Interviewer: The target is a lipoprotein from Brachyspira pilosicoli.

Target sequence: MRKCNFLYFIFFIFLSCTSPYTDKNNNNIEKDNSELTLKERAGKYLGTDLGNPNASIRLDITEQGNINITLSIKDNIGIRTVTSDIDVSNKINDKILDLDIDALFYDPTDLYAPRKCKVTFKFISIQKVSISFTYRDHFYGTILEKE

Starting minibinder: GYHLYEVTYKGKTYKGYDYSDKNITDKSTIAVLLLKYKDNLEKTIAFLKAMYGAEKVKEVAKELQ

A model of the two together, with the target as the first chain:
Amino acid sequence: MRKCNFLYFIFFIFLSCTSPYTDKNNNNIEKDNSELTLKERAGKYLGTDLGNPNASIRLDITEQGNINITLSIKDNIGIRTVTSDIDVSNKINDKILDLDIDALFYDPTDLYAPRKCKVTFKFISIQKVSISFTYRDHFYGTILEKE
Amino acid sequence: GYHLYEVTYKGKTYKGYDYSDKNITDKSTIAVLLLKYKDNLEKTIAFLKAMYGAEKVKEVAKELQ
């Protein structure tokens, strides 16, 4: 009998797994995530939107304190690219686990650009960051992985 | 993707993220994403745990059951 994956899957995960979401391994010496500065998180991250498999999100954090977000959406005609650049140089040496920023998004095909969006970052580990924002009434969110 | 501000499930309406609308709660956003993204549920749960914490996700999942 095929059961509903949604309800039983969630229930079994909570019953069988008590670990919080973490990025563990057996013989890696890892710095505590809570001790990492934004500078130490610098790098390039990539992921696919949870709701749209044709949408990808690239994040670039520089050691100088610039954050670039690139949303790329593939459709029948081609790839539409929406970008944002955020200056966080005043926070670059701070220990940061999460960050909420108002950002301006630019799309060359959008007559009403730039659009202001709140972007939420949750830094899971040195290798992973959760990102979410709503752009033009569509939610975009995923876990990004460092390249 | 789907418009994320509203899903009706078992006669109850859940509203998703809208930072300009103070009636939107973390629990309502979690519910909308769980219901809407059930074809990608494992990754969606991991995302929601990172954003809101495991206990809140667990509470919402129980409420949807």

Designer: Every structure and effect here comes from computation, not measurement.

Interviewer: Binder K49 grazes target F14, and binder A50 rests on target I124. Do K49I and A50H improve binding?

Designer: Yes, predicted binding goes up, making this the parent sequence. I49 finds no steady contact, but H50 packs against target Y21, I124 and I143 and hydrogen-bonds to S130. Histidine's reach and polar ring probably help, though the substitutions aren't separated.

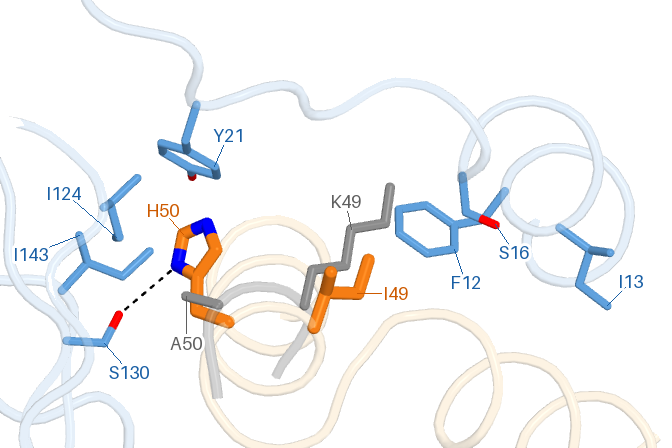
A50H and K49I near target Y21, I124, S130 and I143, with old side chains gray, new ones orange and target residues blue. Dashes in these pictures mark polar contacts in a single prediction; only those that persist from model to model count as bonds in the text.

Interviewer: Binder L33 touches target F139, while binder F47 lies against target L50, S130, S132, F139 and G141 through I143. Would you keep L33D with F47L?

Designer: Drop it; predicted binding suffers badly, with no reliable pose. A charge beside an aromatic ring and a smaller side chain at 47 could both contribute.

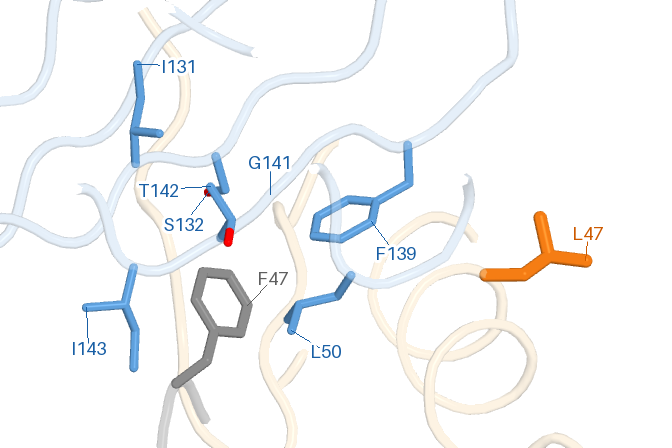
F47L laid onto the parent's pose, near target L50, F139 and I143.

Interviewer: Binder Y37 contacts target L50, G51 and F139; binder K43 contacts target L50 and I143. Do Y37N and K43I hurt?

Designer: No, modelled binding is essentially unchanged, and the parent sequence stays. The pose shifts, N37 hydrogen-bonds to target L50's backbone, and I43 retains target I143. New contacts may offset lost ones.

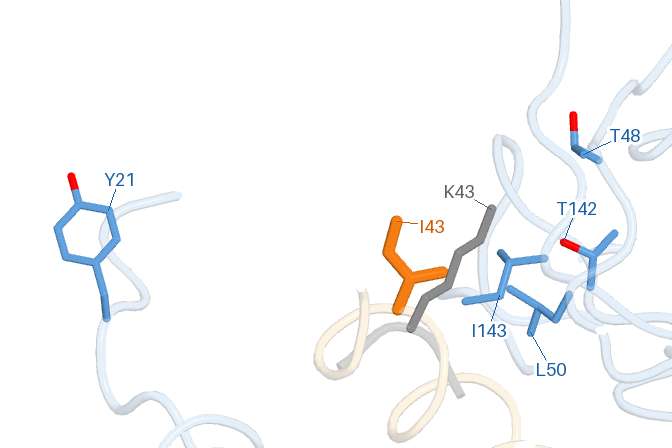
K43I near target L50, T142 and I143.

Interviewer: Binder Y19 has no steady contact, and binder L33 meets target F139. Are Y19A and L33I likely to make it stickier?

Designer: Yes, stickier in the prediction, so both carry forward. A19 makes no steady contact, and I33 keeps target F139. Binder H3 gains a hydrogen bond to target H138, and binder Y17 packs on target T134. The benefit may be indirect, and neither substitution can claim it alone.

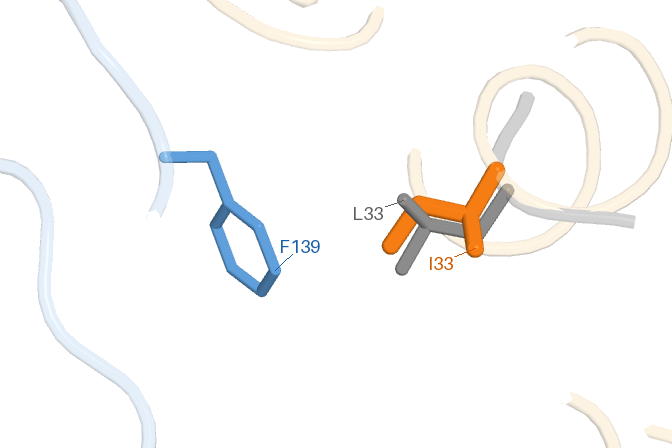
L33I beside target F139.

Interviewer: Binder L4 leans on target F139, and binder I49 now sits against target F14. Do L4K and I49A improve binding?

Designer: No, it's predicted to bind worse, so both go. K4 has no steady partner, and A49 only brushes target P20. Losing two hydrophobic contacts plausibly explains it.

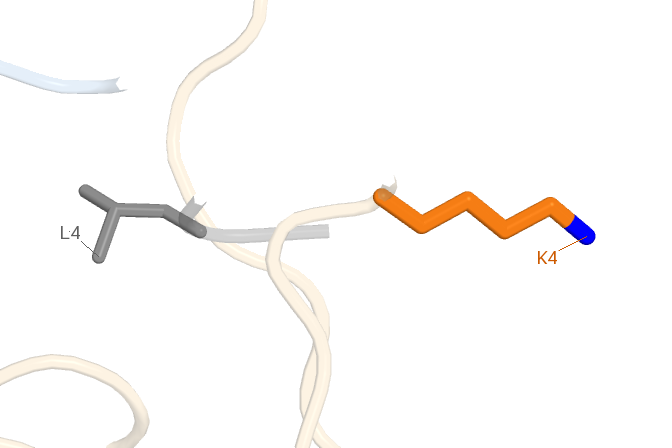
L4K with the old binder laid onto the new pose, and no target residue close enough to draw.

Interviewer: Binder F47 spans target L50, S132, F139 and G141 through I143. Keep or drop F47L alone?

Designer: Drop it; predicted binding falls sharply, and no convincing pose emerges. Leucine is hydrophobic too, so this patch seems to need phenylalanine's broad, flat ring.

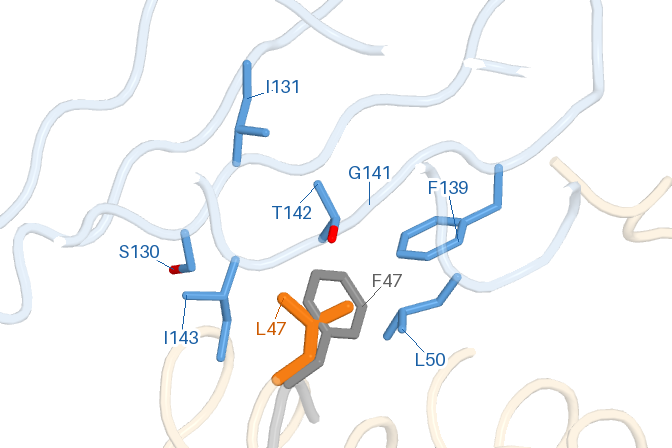
F47L near target L50, F139, G141 and I143.

Interviewer: Binder M51 reaches target T120, K122 and S130 through S132. Does M51L hurt?

Designer: Yes, it hurts modelled binding severely and is discarded. L51 keeps only target K122, and binder H50 loses target S130 and I143. Methionine's long, flexible chain probably lies across these strands in a way branched leucine can't.

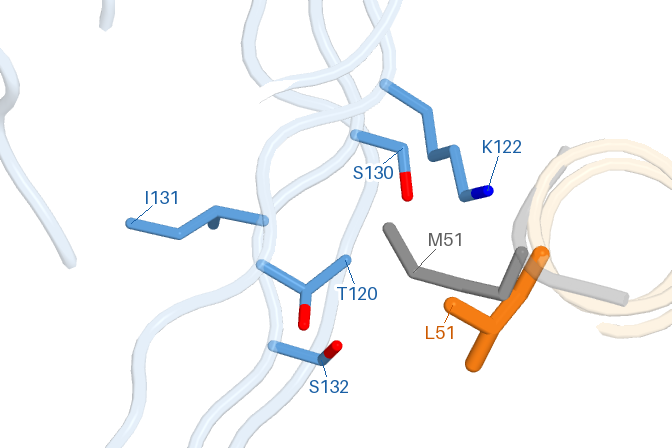
M51L near target T120, K122 and S130 through S132.

Interviewer: Binder Y37 now touches target L50 and G51. Is Y37W likely to be stickier?

Designer: No, binding is expected to stay about level, so tyrosine remains. Tryptophan adds target F139 and G141, but the extra contact brings no evident benefit.

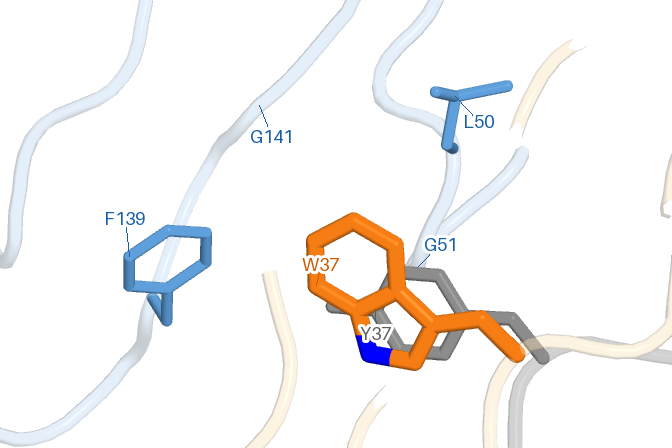
Y37W near target L50, G51, F139 and G141.

Interviewer: Binder Y2 makes a backbone hydrogen bond with target F139, and binder I49 contacts target F14. Do Y2V and I49N improve binding?

Designer: No, predicted binding is far worse, and neither is retained. V2 preserves the bond, but N49 scarcely reaches target F14, and binder H50 and M51 each lose a contact. A polar residue may suit that phenylalanine poorly, though valine could share the blame.

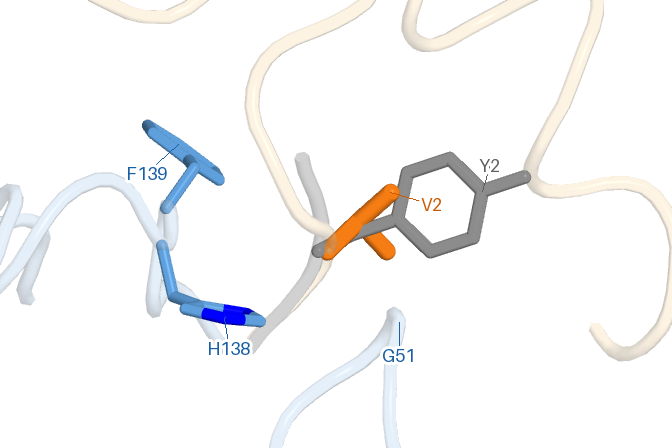
Y2V near target G51, H138 and F139.

Interviewer: Binder L34 has no steady contact, while binder F47 covers the patch around target L50, F139 and I143. Keep or drop L34A with F47I?

Designer: Drop it; computed binding suffers heavily, without a dependable pose. That fits a need for the ring at 47, although L34A might also loosen the binder's fold.

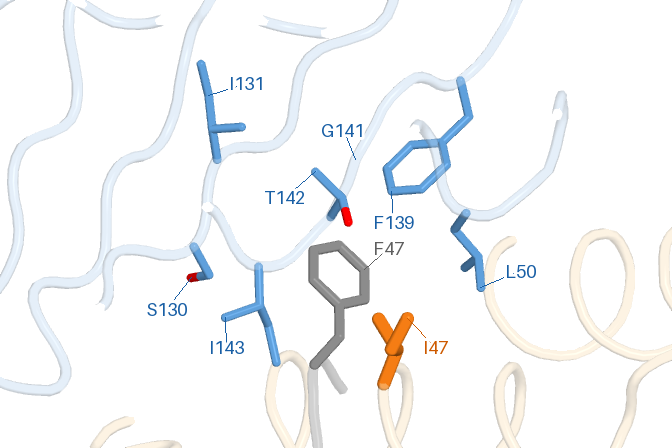
F47I near target L50, F139, G141 and I143.

Interviewer: Binder Y9 skims target L7, and binder K38 has no steady partner. Do Y9F and K38S hurt?

Designer: Yes, predicted binding drops steeply and no trustworthy pose appears, so both are rejected. Such sparse contacts don't explain it.

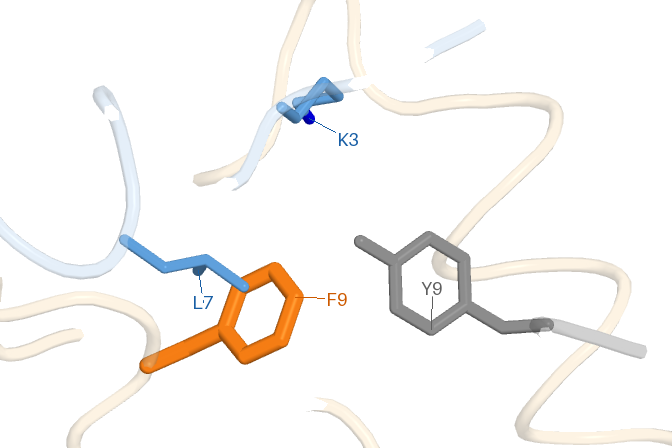
Y9F laid onto the parent's pose, near target K3 and L7.

Interviewer: Binder L4 touches target F139, and binder I45 touches target I10. Are L4A and I45Y likely to be stickier?

Designer: No, the mutant is expected to be far less sticky and is set aside. A4 only grazes target D137 and F139. Y45 packs against target I10, F11 and F14 and hydrogen-bonds to L7's backbone, but the pose shifts and binder H50 and M51 lose contacts. Gains near the target's N-terminus may come at the strands' expense.

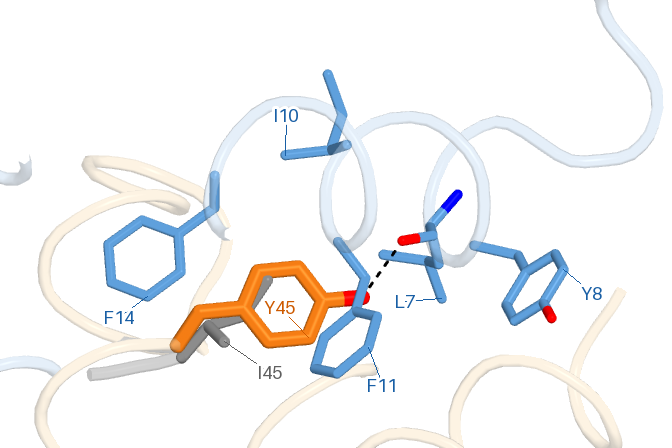
I45Y near target L7, I10, F11 and F14.

Interviewer: Binder Y5 just brushes target D137. Does Y5N improve binding?

Designer: No, predicted binding stays about the same, and tyrosine stays. N5 has no steady contact, and binder H3 loses its hydrogen bond to target H138, suggesting neither interaction is essential.

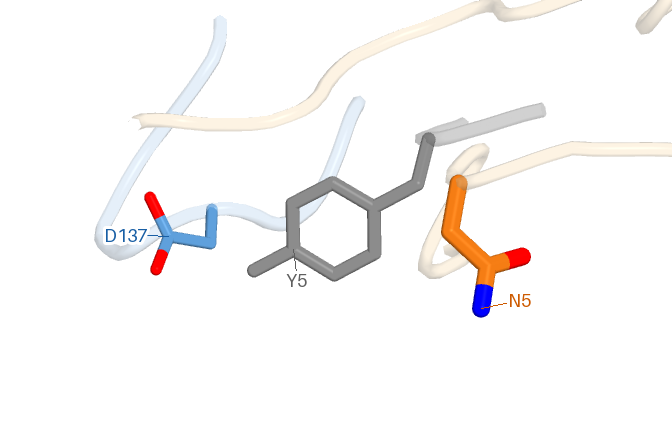
Y5N beside target D137.

Interviewer: Binder L35 lacks a steady contact, and binder L41 grazes target I10. Keep or drop L35M with L41E?

Designer: Drop it; modelled binding is much weaker. Neither new residue holds the target, the pose moves, and binder G1 and Y2 lose backbone bonds to target D49 and F139, respectively. The new charge might disturb packing, but the cause is unclear.

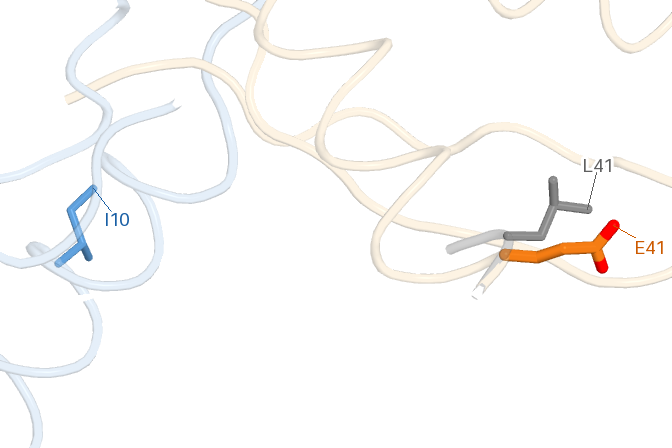
L41E beside target I10.

Interviewer: Binder Y9 lightly touches target L7, and binder I33 rests on target F139. Do Y9H and I33K hurt?

Designer: Yes, greatly in the prediction, leaving no credible pose, so both go. Charge beside target F139 may be unwelcome, but position 9 changes too.

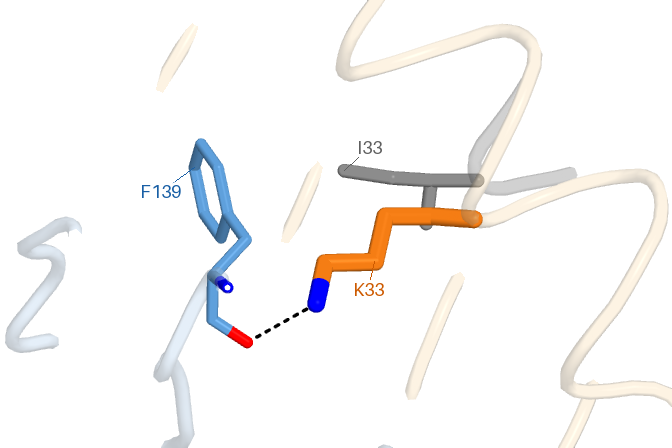
I33K beside target F139.

Interviewer: Binder A54 brushes target F14, and binder K58 packs against it. Are A54I and K58A likely to be stickier?

Designer: No, expected binding is about unchanged, so the parent sequence stands. I54 takes up target F14 as A58 releases it, perhaps an even trade. Binder Y5 gains contacts with target F139 while binder Y2 loses its bond there.

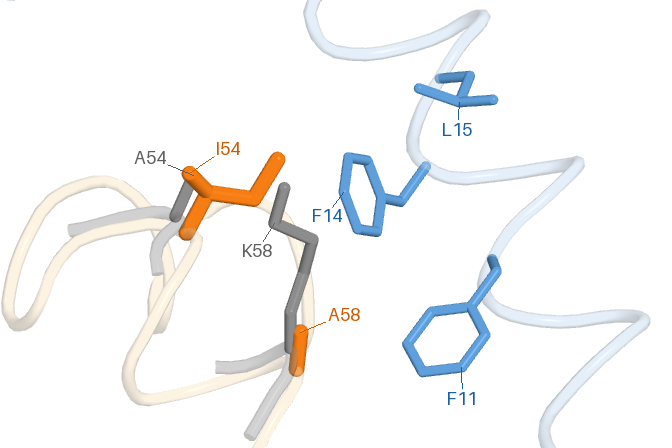
K58A and A54I near target F11, F14 and L15.

Interviewer: Binder Y2 bonds to target F139, backbone to backbone. Does Y2K improve binding?

Designer: Yes, predicted binding rises, and this becomes the parent sequence. K2 keeps that bond and adds packing on target G51. Its slender, flexible chain may fit this loop better than a ring.

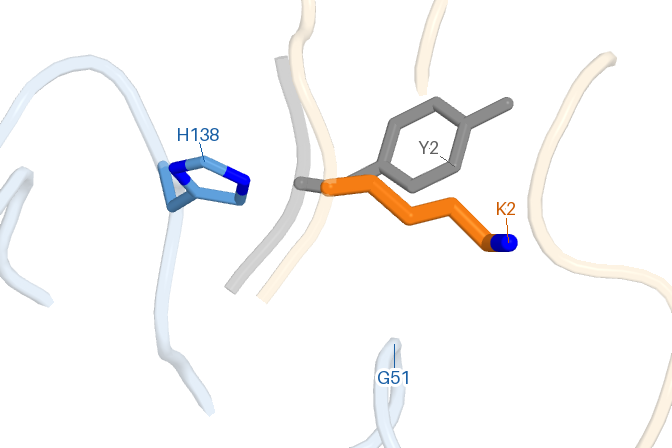
Y2K near target G51 and H138, with the old binder laid onto the new pose.

Interviewer: Binder K43 contacts target L50 and I143, and binder M51 spans target T120, K122 and S130 through S132. Keep or drop K43I with M51L?

Designer: Drop it; predicted binding collapses, with no reliable pose. M51L is the likelier cause, since it is damaging alone, whereas K43I is tolerated alongside Y37N.

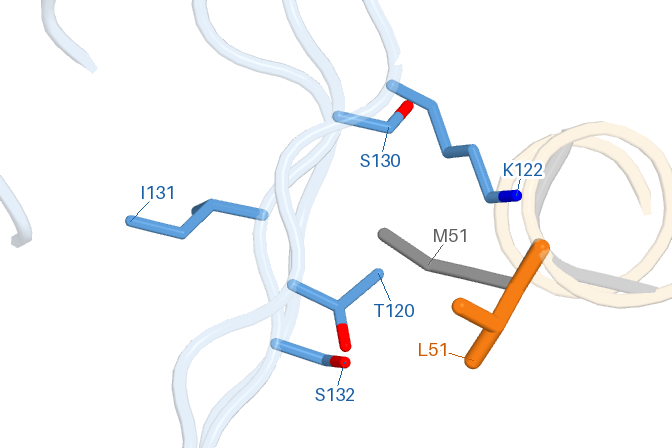
M51L laid onto the parent's pose, near target T120, K122 and S130 through S132.

Interviewer: Which design comes out best?

Designer: The one carrying Y2K, Y19A, L33I, K49I and A50H. It is predicted to bind far better than the start, with a confidently modelled interface.

Final sequence: GKHLYEVTYKGKTYKGYDASDKNITDKSTIAVILLKYKDNLEKTIAFLIHMYGAEKVKEVAKELQ

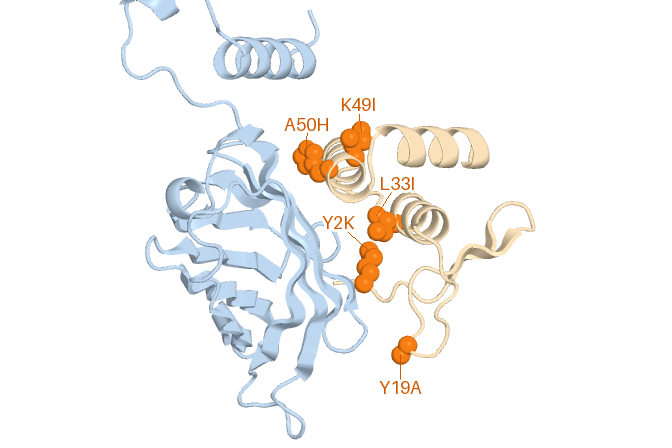
The final complex, with the target pale blue, the binder pale orange and side chains that differ from the start as orange spheres.

Interviewer: What does this target want from a binder?

Designer: The predictions favor a second helix that covers the target's strands. They want phenylalanine at binder 47 against target L50, F139 and G141 through I143, and flexible methionine at binder 51 across target T120, K122 and S130 through S132. Histidine at binder 50 offers packing plus a hydrogen bond to target S130.

They also favor lysine at binder 2, with the binder's first residues bonding to target F139's backbone. Hydrophobic residues seem preferred at binder 4 and 33, beside that same phenylalanine, and at binder 49, though this evidence comes from paired substitutions. Binder 5 and 37 are more forgiving.

Avoid leucine or isoleucine at binder 47 and leucine at 51, and be wary of charge at 4 or 33. Extra contacts alone don't promise better predicted binding, especially when the hold on the strands loosens.